Interviewer: The target is a LysM peptidoglycan-binding domain-containing protein from Pseudonocardia: MMSAGAVVGLGSVAEAAGGATARSAVPAATAEVTVRTGDTMWDVARRSAPGVDVSAVVERIVADNGLSTVSLRPGQILRVPAG

The starting nanobody, numbered sequentially, is: QVQLVETGGGLVQPGGSLRLSCTASGFTVRGKLMTWYRQAPGKQRELVAVILTRLGLTNYTDSVRGRFTISRDNTKNMVYLQMNSLKPEDTAVYYCNVLYSDSWGQGTQVTVSS

Modelled complex:
Amino acid sequence: MMSAGAVVGLGSVAEAAGGATARSAVPAATAEVTVRTGDTMWDVARRSAPGVDVSAVVERIVADNGLSTVSLRPGQILRVPAG
Amino acid sequence: QVQLVETGGGLVQPGGSLRLSCTASGFTVRGKLMTWYRQAPGKQRELVAVILTRLGLTNYTDSVRGRFTISRDNTKNMVYLQMNSLKPEDTAVYYCNVLYSDSWGQGTQVTVSS
């Protein structure tokens, strides 16, 4: 059974002024990782920045890597937030 | 109070179509990874489709790819699942949710039977 707090990312209820509280909580530093067999984008996101709003991390990965999809291929190299 | 209300289920024949709707309240769907899950009797709930609502980027489990389409209307705070070419194995209760949330709605029953 899947279990996760609705707003565990802490920034998901953040002030409207930034909308970016979740994004600003995303680490600025990055590292390159190789997608593993069976990885989803959200698996990679959770692993790279634990405790950060997963949606915000995914959006950063999409932007930083110029992606047009959230589908991943094994062996794909991604630049991800390092946290 | 976070709530998700799923509608649009029903009984259809194989090959038929249904469109499910998810109305969210207590939070904004824009900026979320919104999902549809399904649970058949005696089985674990399984992820069917996901959408990154800000950008409209989607993904699907292999068994529904090409037949189902997830979409959203951020201004109405709604998520949809268009289900085409339905098969008996698609019979399940369908739920929408925010990815990794444990705050479930009642779901909507889809039954595909001749």

Designer: All structures and effects on binding here are computed, so they are presumably reasonable guesses rather than measurements.

Interviewer: What does the first step, p.Gly31Arg in the binder's CDR1, do?

Designer: Predicted affinity rises, and this becomes the baseline. Glycine only grazes the target's Ser55 and Glu59, whereas arginine forms a salt bridge with Glu59 and a backbone hydrogen bond to Ser55. The pose shifts, costing binder Leu33 its own bond to Ser55 and its contact with target Val58, but the new charge pairing probably outweighs that.

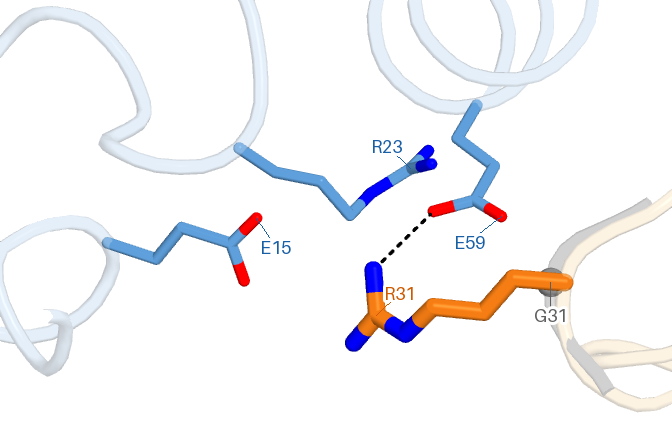
Close-up of p.Gly31Arg, with the old residue gray, the new one orange, and target Glu15, Arg23 and Glu59 blue. Each close-up shows one of several predicted models, with close polar atoms joined by dashes; the discussion ignores those that don't recur across predictions.

Interviewer: And p.Arg54Gln, in CDR2?

Designer: It is strongly disfavored by the calculation. Arg54 lies against target Glu59 and makes a salt bridge with it. Neutral glutamine cannot pair charges, which may be why no reliable pose emerges.

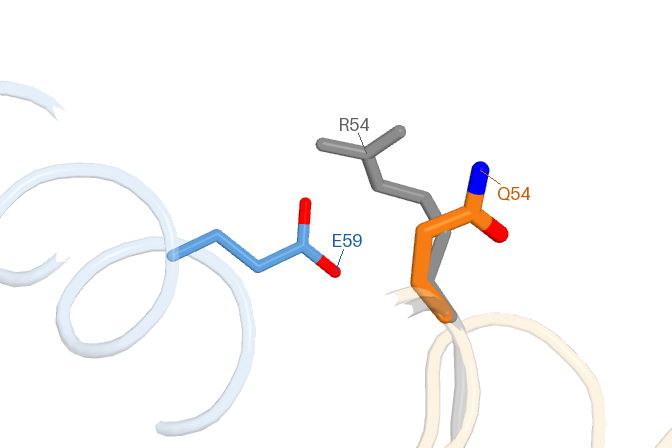
p.Arg54Gln laid onto the baseline pose, beside target Glu59.

Interviewer: What about p.Tyr100Ser, in CDR3?

Designer: That is predicted to bind far worse. The tyrosine ring rests against the target's Trp42, Arg46 and Val54. Serine is presumably too small to cover that surface, and the binder's placement becomes uncertain.

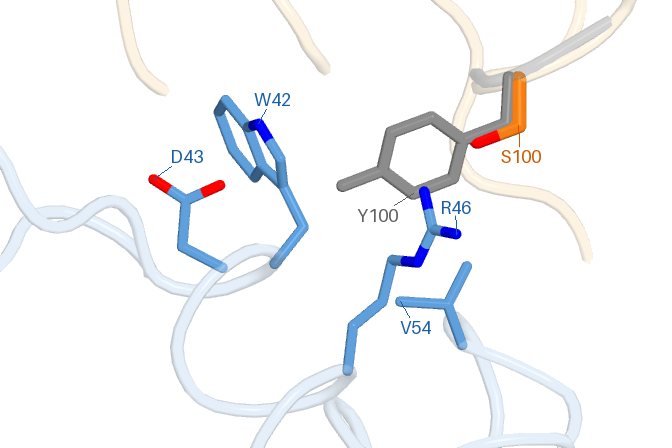
p.Tyr100Ser laid onto the baseline pose, with target Trp42, Asp43, Arg46 and Val54.

Interviewer: How does p.Arg54Thr fare?

Designer: The modelled interface deteriorates sharply. Threonine still touches target Glu59, but the salt bridge is gone, as is binder Arg31's backbone bond to target Ser55. Contact without the charge seems insufficient.

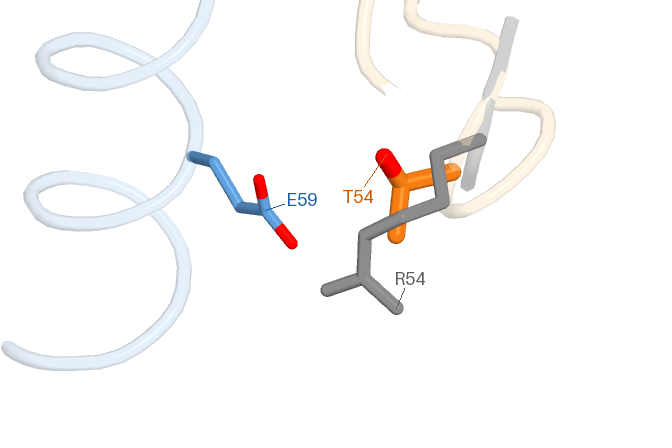
p.Arg54Thr beside target Glu59.

Interviewer: Next is p.Leu52Lys, in CDR2.

Designer: Predicted affinity falls steeply, with no dependable pose. Leu52 sits against target Glu59, so a positive charge might seem suitable. But hydrophobic Val58 and Val70 of the target are also nearby, and burying lysine's charge there could be costly.

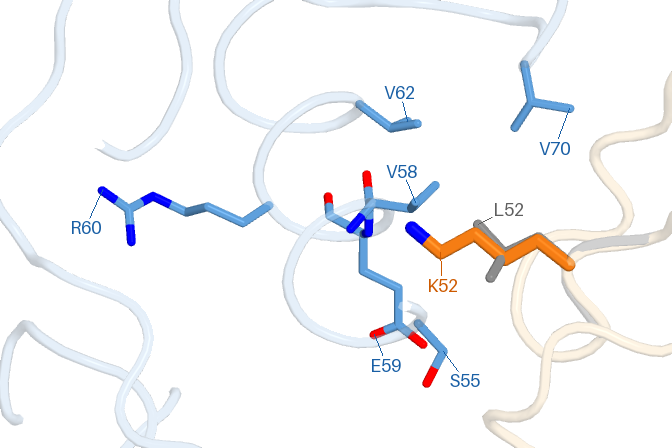
p.Leu52Lys laid onto the baseline pose, with target Val58, Glu59, Val62 and Val70.

Interviewer: What happens with p.Leu33Phe, in CDR1?

Designer: It is predicted to bind worse. Leucine contacts the target's Val54 and Ser55; phenylalanine gives up Val54, keeps Ser55 and reaches Trp42, Val58 and Val70. Binder Leu52 also gains contact with target Ser55, and binder Tyr100 hydrogen-bonds to the backbone of target Trp42. These gains leave the decline unexplained: more contact need not mean a better fit.

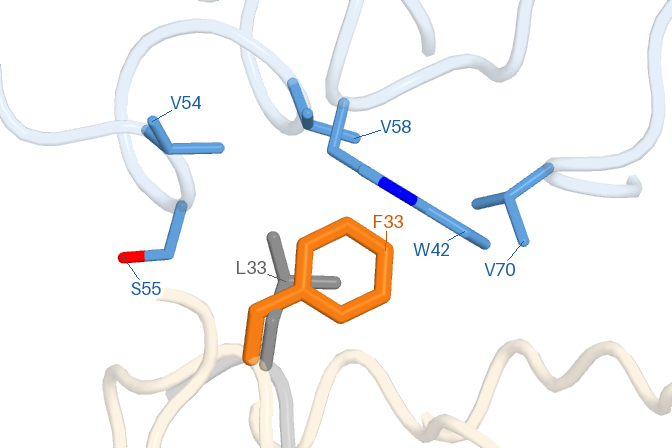
p.Leu33Phe among target Trp42, Val54, Ser55, Val58 and Val70.

Interviewer: And p.Leu55Trp, in CDR2?

Designer: The modelled interface improves, so the baseline now carries Arg31 and Trp55. Leucine touches target Val62, while the broad indole spans both Val62 and Glu59, plausibly covering more of that helix. The pose shifts too. Binder Arg31 settles against Glu59 and loses its backbone bond to target Ser55, while binder Leu33 regains its bond to Ser55 and its contact with target Val58.

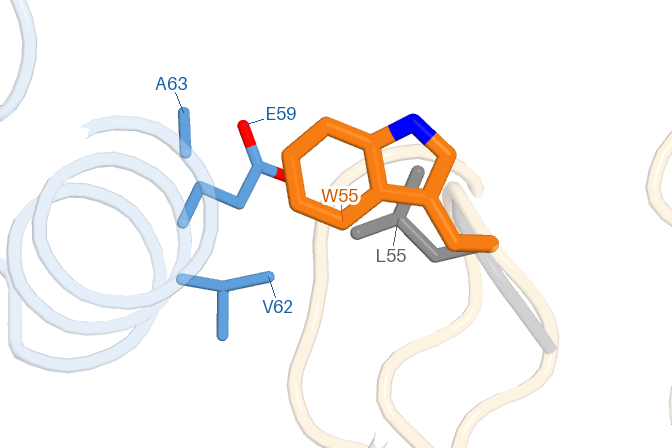
p.Leu55Trp with the old binder laid onto the new pose, near target Glu59, Val62 and Ala63.

Interviewer: What does p.Lys32Tyr do in CDR1?

Designer: It is predicted to be highly damaging, leaving the pose uncertain. Lys32 only brushes target Ser55, so its contacts offer little explanation. Perhaps tyrosine disturbs the loop that positions binder Arg31 and Leu33.

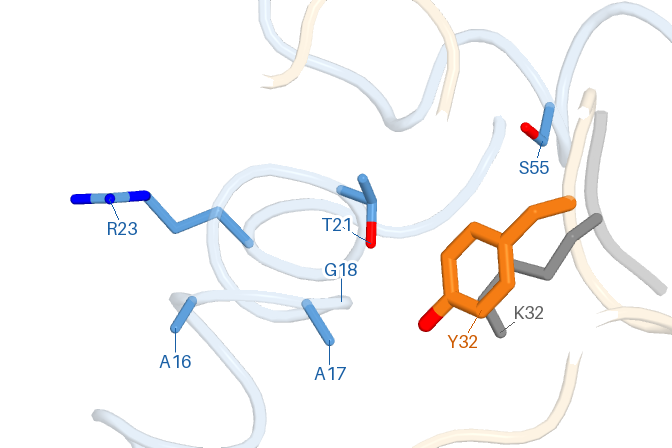
p.Lys32Tyr with target Ala16, Ala17, Arg23 and Ser55.

Interviewer: How about p.Leu33Tyr?

Designer: The calculation strongly disfavors it. Leucine nestles against the target's Val54, Ser55 and Val58, with a backbone bond to Ser55. Tyrosine instead touches Trp42 and hydrogen-bonds to Asp53 and the backbone of Val54 and Ser55, in a different pose. The ring may simply not fit where leucine does.

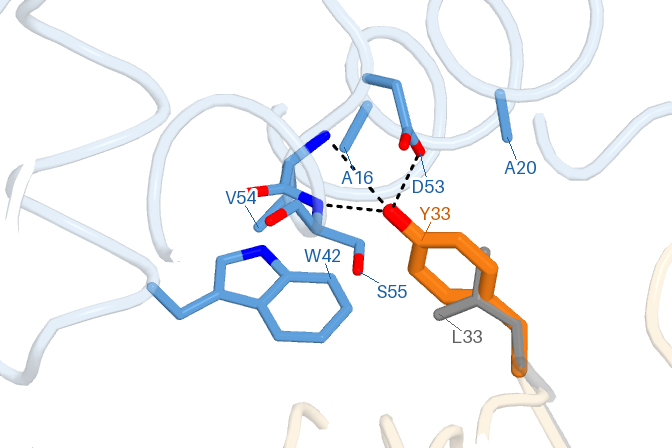
p.Leu33Tyr with the old binder laid onto the new pose, near target Trp42, Asp53, Val54 and Ser55.

Interviewer: And p.Leu52His?

Designer: Predicted affinity falls a long way, and no convincing pose remains. In this baseline, Leu52 lies against the target's Val58, Glu59 and Val70. Histidine, like lysine, brings polar nitrogen toward those valines, suggesting that the position needs a nonpolar side chain.

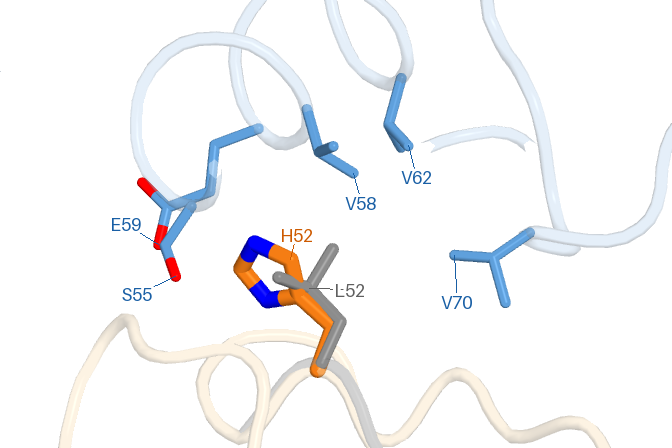
p.Leu52His laid onto the baseline pose, with target Val58, Glu59, Val62 and Val70.

Interviewer: What comes of p.Leu57Met, in CDR2?

Designer: It is predicted to be tolerated, with no clear gain, so leucine stays. Despite a shift in pose, methionine keeps leucine's contacts with target Val62 and the loop residues Ser68, Thr69 and Val70. Similar size and hydrophobicity probably let it stand in.

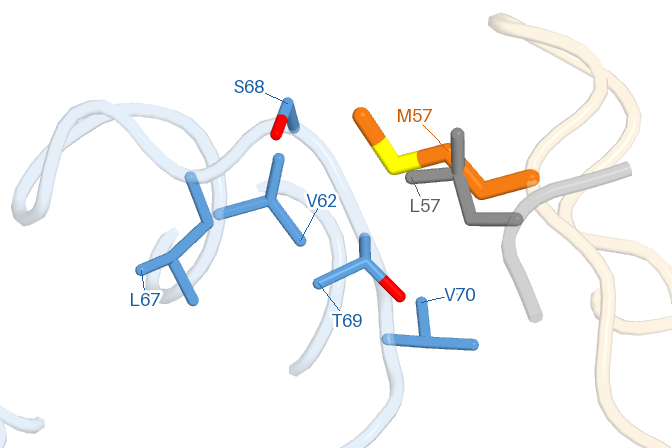
p.Leu57Met against target Val62, Ser68, Thr69 and Val70.

Interviewer: What does p.Leu33Phe do now that binder Trp55 is present?

Designer: It is predicted to bind far worse, a larger drop than before. Leucine's fit against the target's Val54, Ser55 and Val58 gives way to no trustworthy pose. This baseline may leave even less room for a ring.

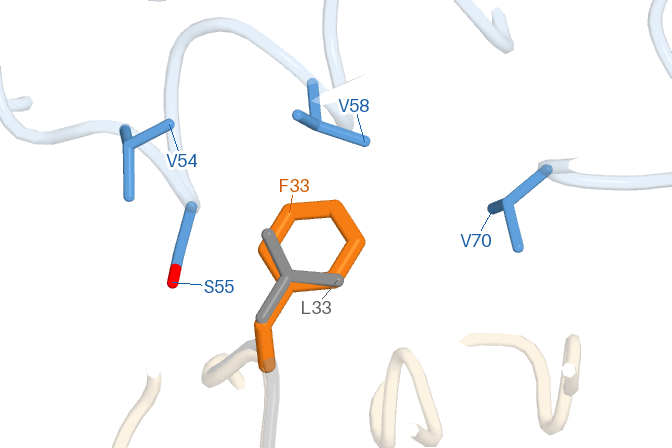
p.Leu33Phe laid onto the baseline pose, with target Val54, Ser55, Val58 and Val70.

Interviewer: And the substitution p.Tyr100Phe?

Designer: The modelled interface deteriorates greatly. The pose shifts, yet phenylalanine touches the same target residues, Trp42, Arg46 and Val54, so the contacts do not account for it. The only chemical difference is tyrosine's hydroxyl, which serine's result suggests is needed together with the ring.

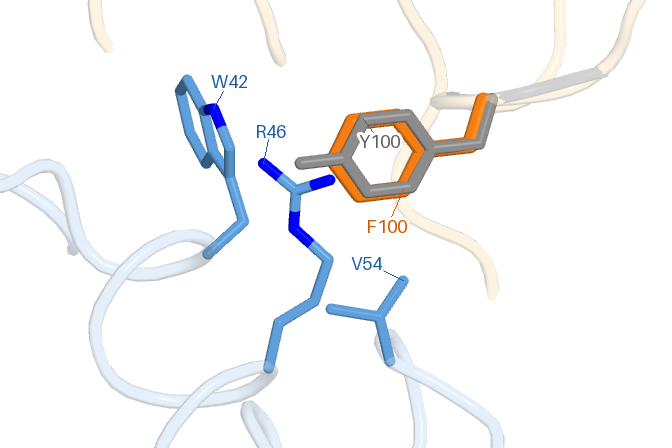
p.Tyr100Phe with the old binder laid onto the new pose, near target Trp42, Arg46 and Val54.

Interviewer: What about p.Ser103Lys, in CDR3?

Designer: Predicted affinity is about unchanged, and serine is kept. The pose moves, but neither residue makes lasting contact with the target, so the added charge apparently finds no partner.

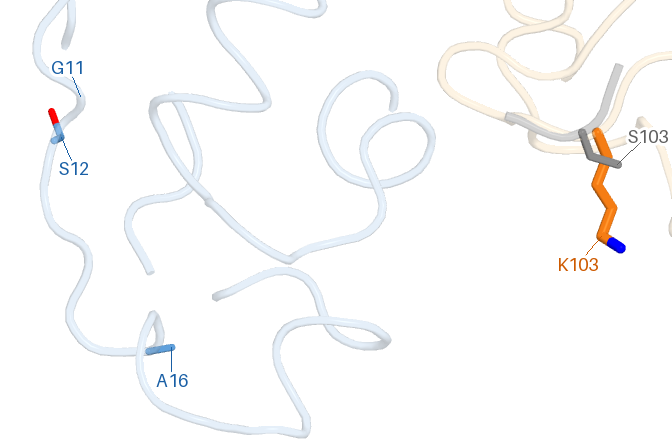
p.Ser103Lys with target Gly11, Ser12 and Ala16.

Interviewer: How does p.Arg54Tyr turn out?

Designer: It is predicted to be severely damaging, with no well-defined pose. Tyrosine offers bulk but cannot reproduce the salt bridge to target Glu59. Glutamine and threonine share that limitation, which points to arginine's charge as the important feature.

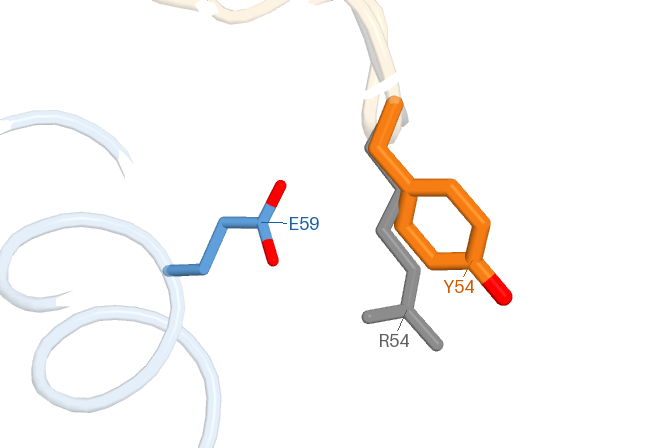
p.Arg54Tyr with target Glu59.

Interviewer: And p.Leu57Lys?

Designer: That is heavily disfavored by the calculation, and the binder has no secure placement. Leucine covers the target's Val62, Ser68, Thr69 and Val70, none of which can balance a positive charge. Since methionine is tolerated, lysine's charge is a likelier problem than its unbranched shape.

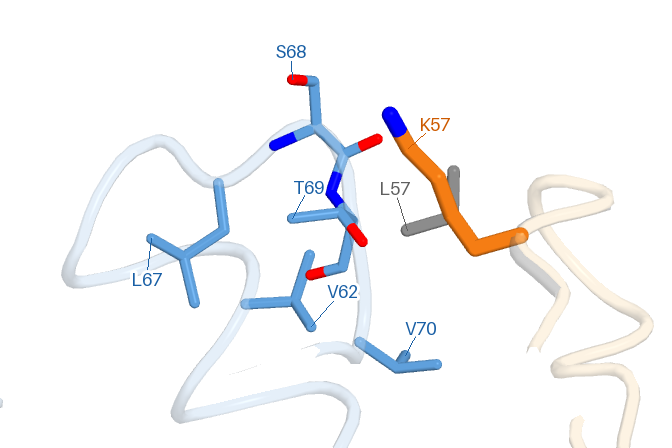
p.Leu57Lys laid onto the baseline pose, with target Val62, Ser68, Thr69 and Val70.

Interviewer: What does p.Asp102Ala do in CDR3?

Designer: It is predicted to be neutral, so aspartate stays. Asp102 has no consistent target contact, and in a shifted pose alanine merely skims the target's Glu15, Ala16 and Gly18, presumably too lightly to matter.

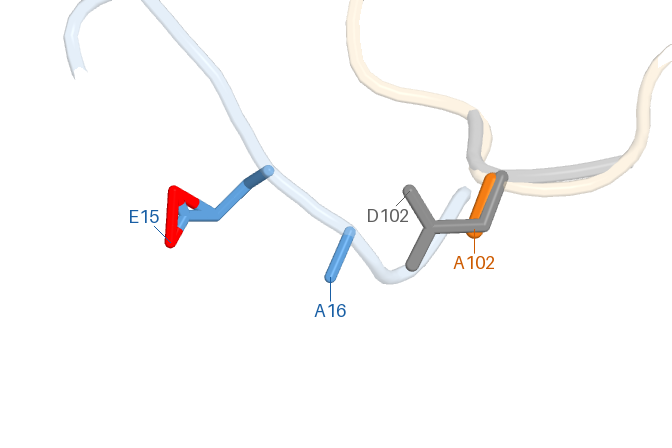
p.Asp102Ala with the old binder laid onto the new pose, near target Glu15 and Ala16.

Interviewer: Which design comes out best overall?

Designer: The one carrying p.Gly31Arg and p.Leu55Trp. It is predicted to bind far better than the start, with a confidently modelled interface. Its sequence is: QVQLVETGGGLVQPGGSLRLSCTASGFTVRRKLMTWYRQAPGKQRELVAVILTRWGLTNYTDSVRGRFTISRDNTKNMVYLQMNSLKPEDTAVYYCNVLYSDSWGQGTQVTVSS

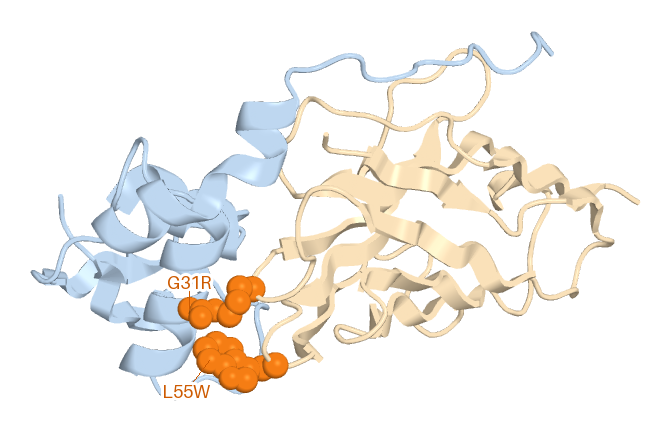
The whole final complex, with the target pale blue, the binder pale orange, and the side chains from p.Gly31Arg and p.Leu55Trp as orange spheres.

Interviewer: So what does this target want from a binder?

Designer: The predictions favor arginines at binder positions 31 and 54, both pairing with target Glu59, and a broad tryptophan at 55 over the target's Glu59 and Val62. They favor aliphatic side chains against the target's valines: leucine at 33 and 52, and leucine or methionine at 57.

At binder position 100 they favor tyrosine, hydroxyl included, against the target's Trp42, Arg46 and Val54. Binder Leu47, Val50 and Leu99 also contact Trp42, and binder Asn59 hydrogen-bonds to target Ser71, though no step tests those positions.

In the binder, the predictions argue against uncharged replacements at 54, aromatic rings at 33, lysine or histidine at 52, lysine at 57 and tyrosine at 32. The substitutions at 102 and 103, outside the main interface, make little predicted difference.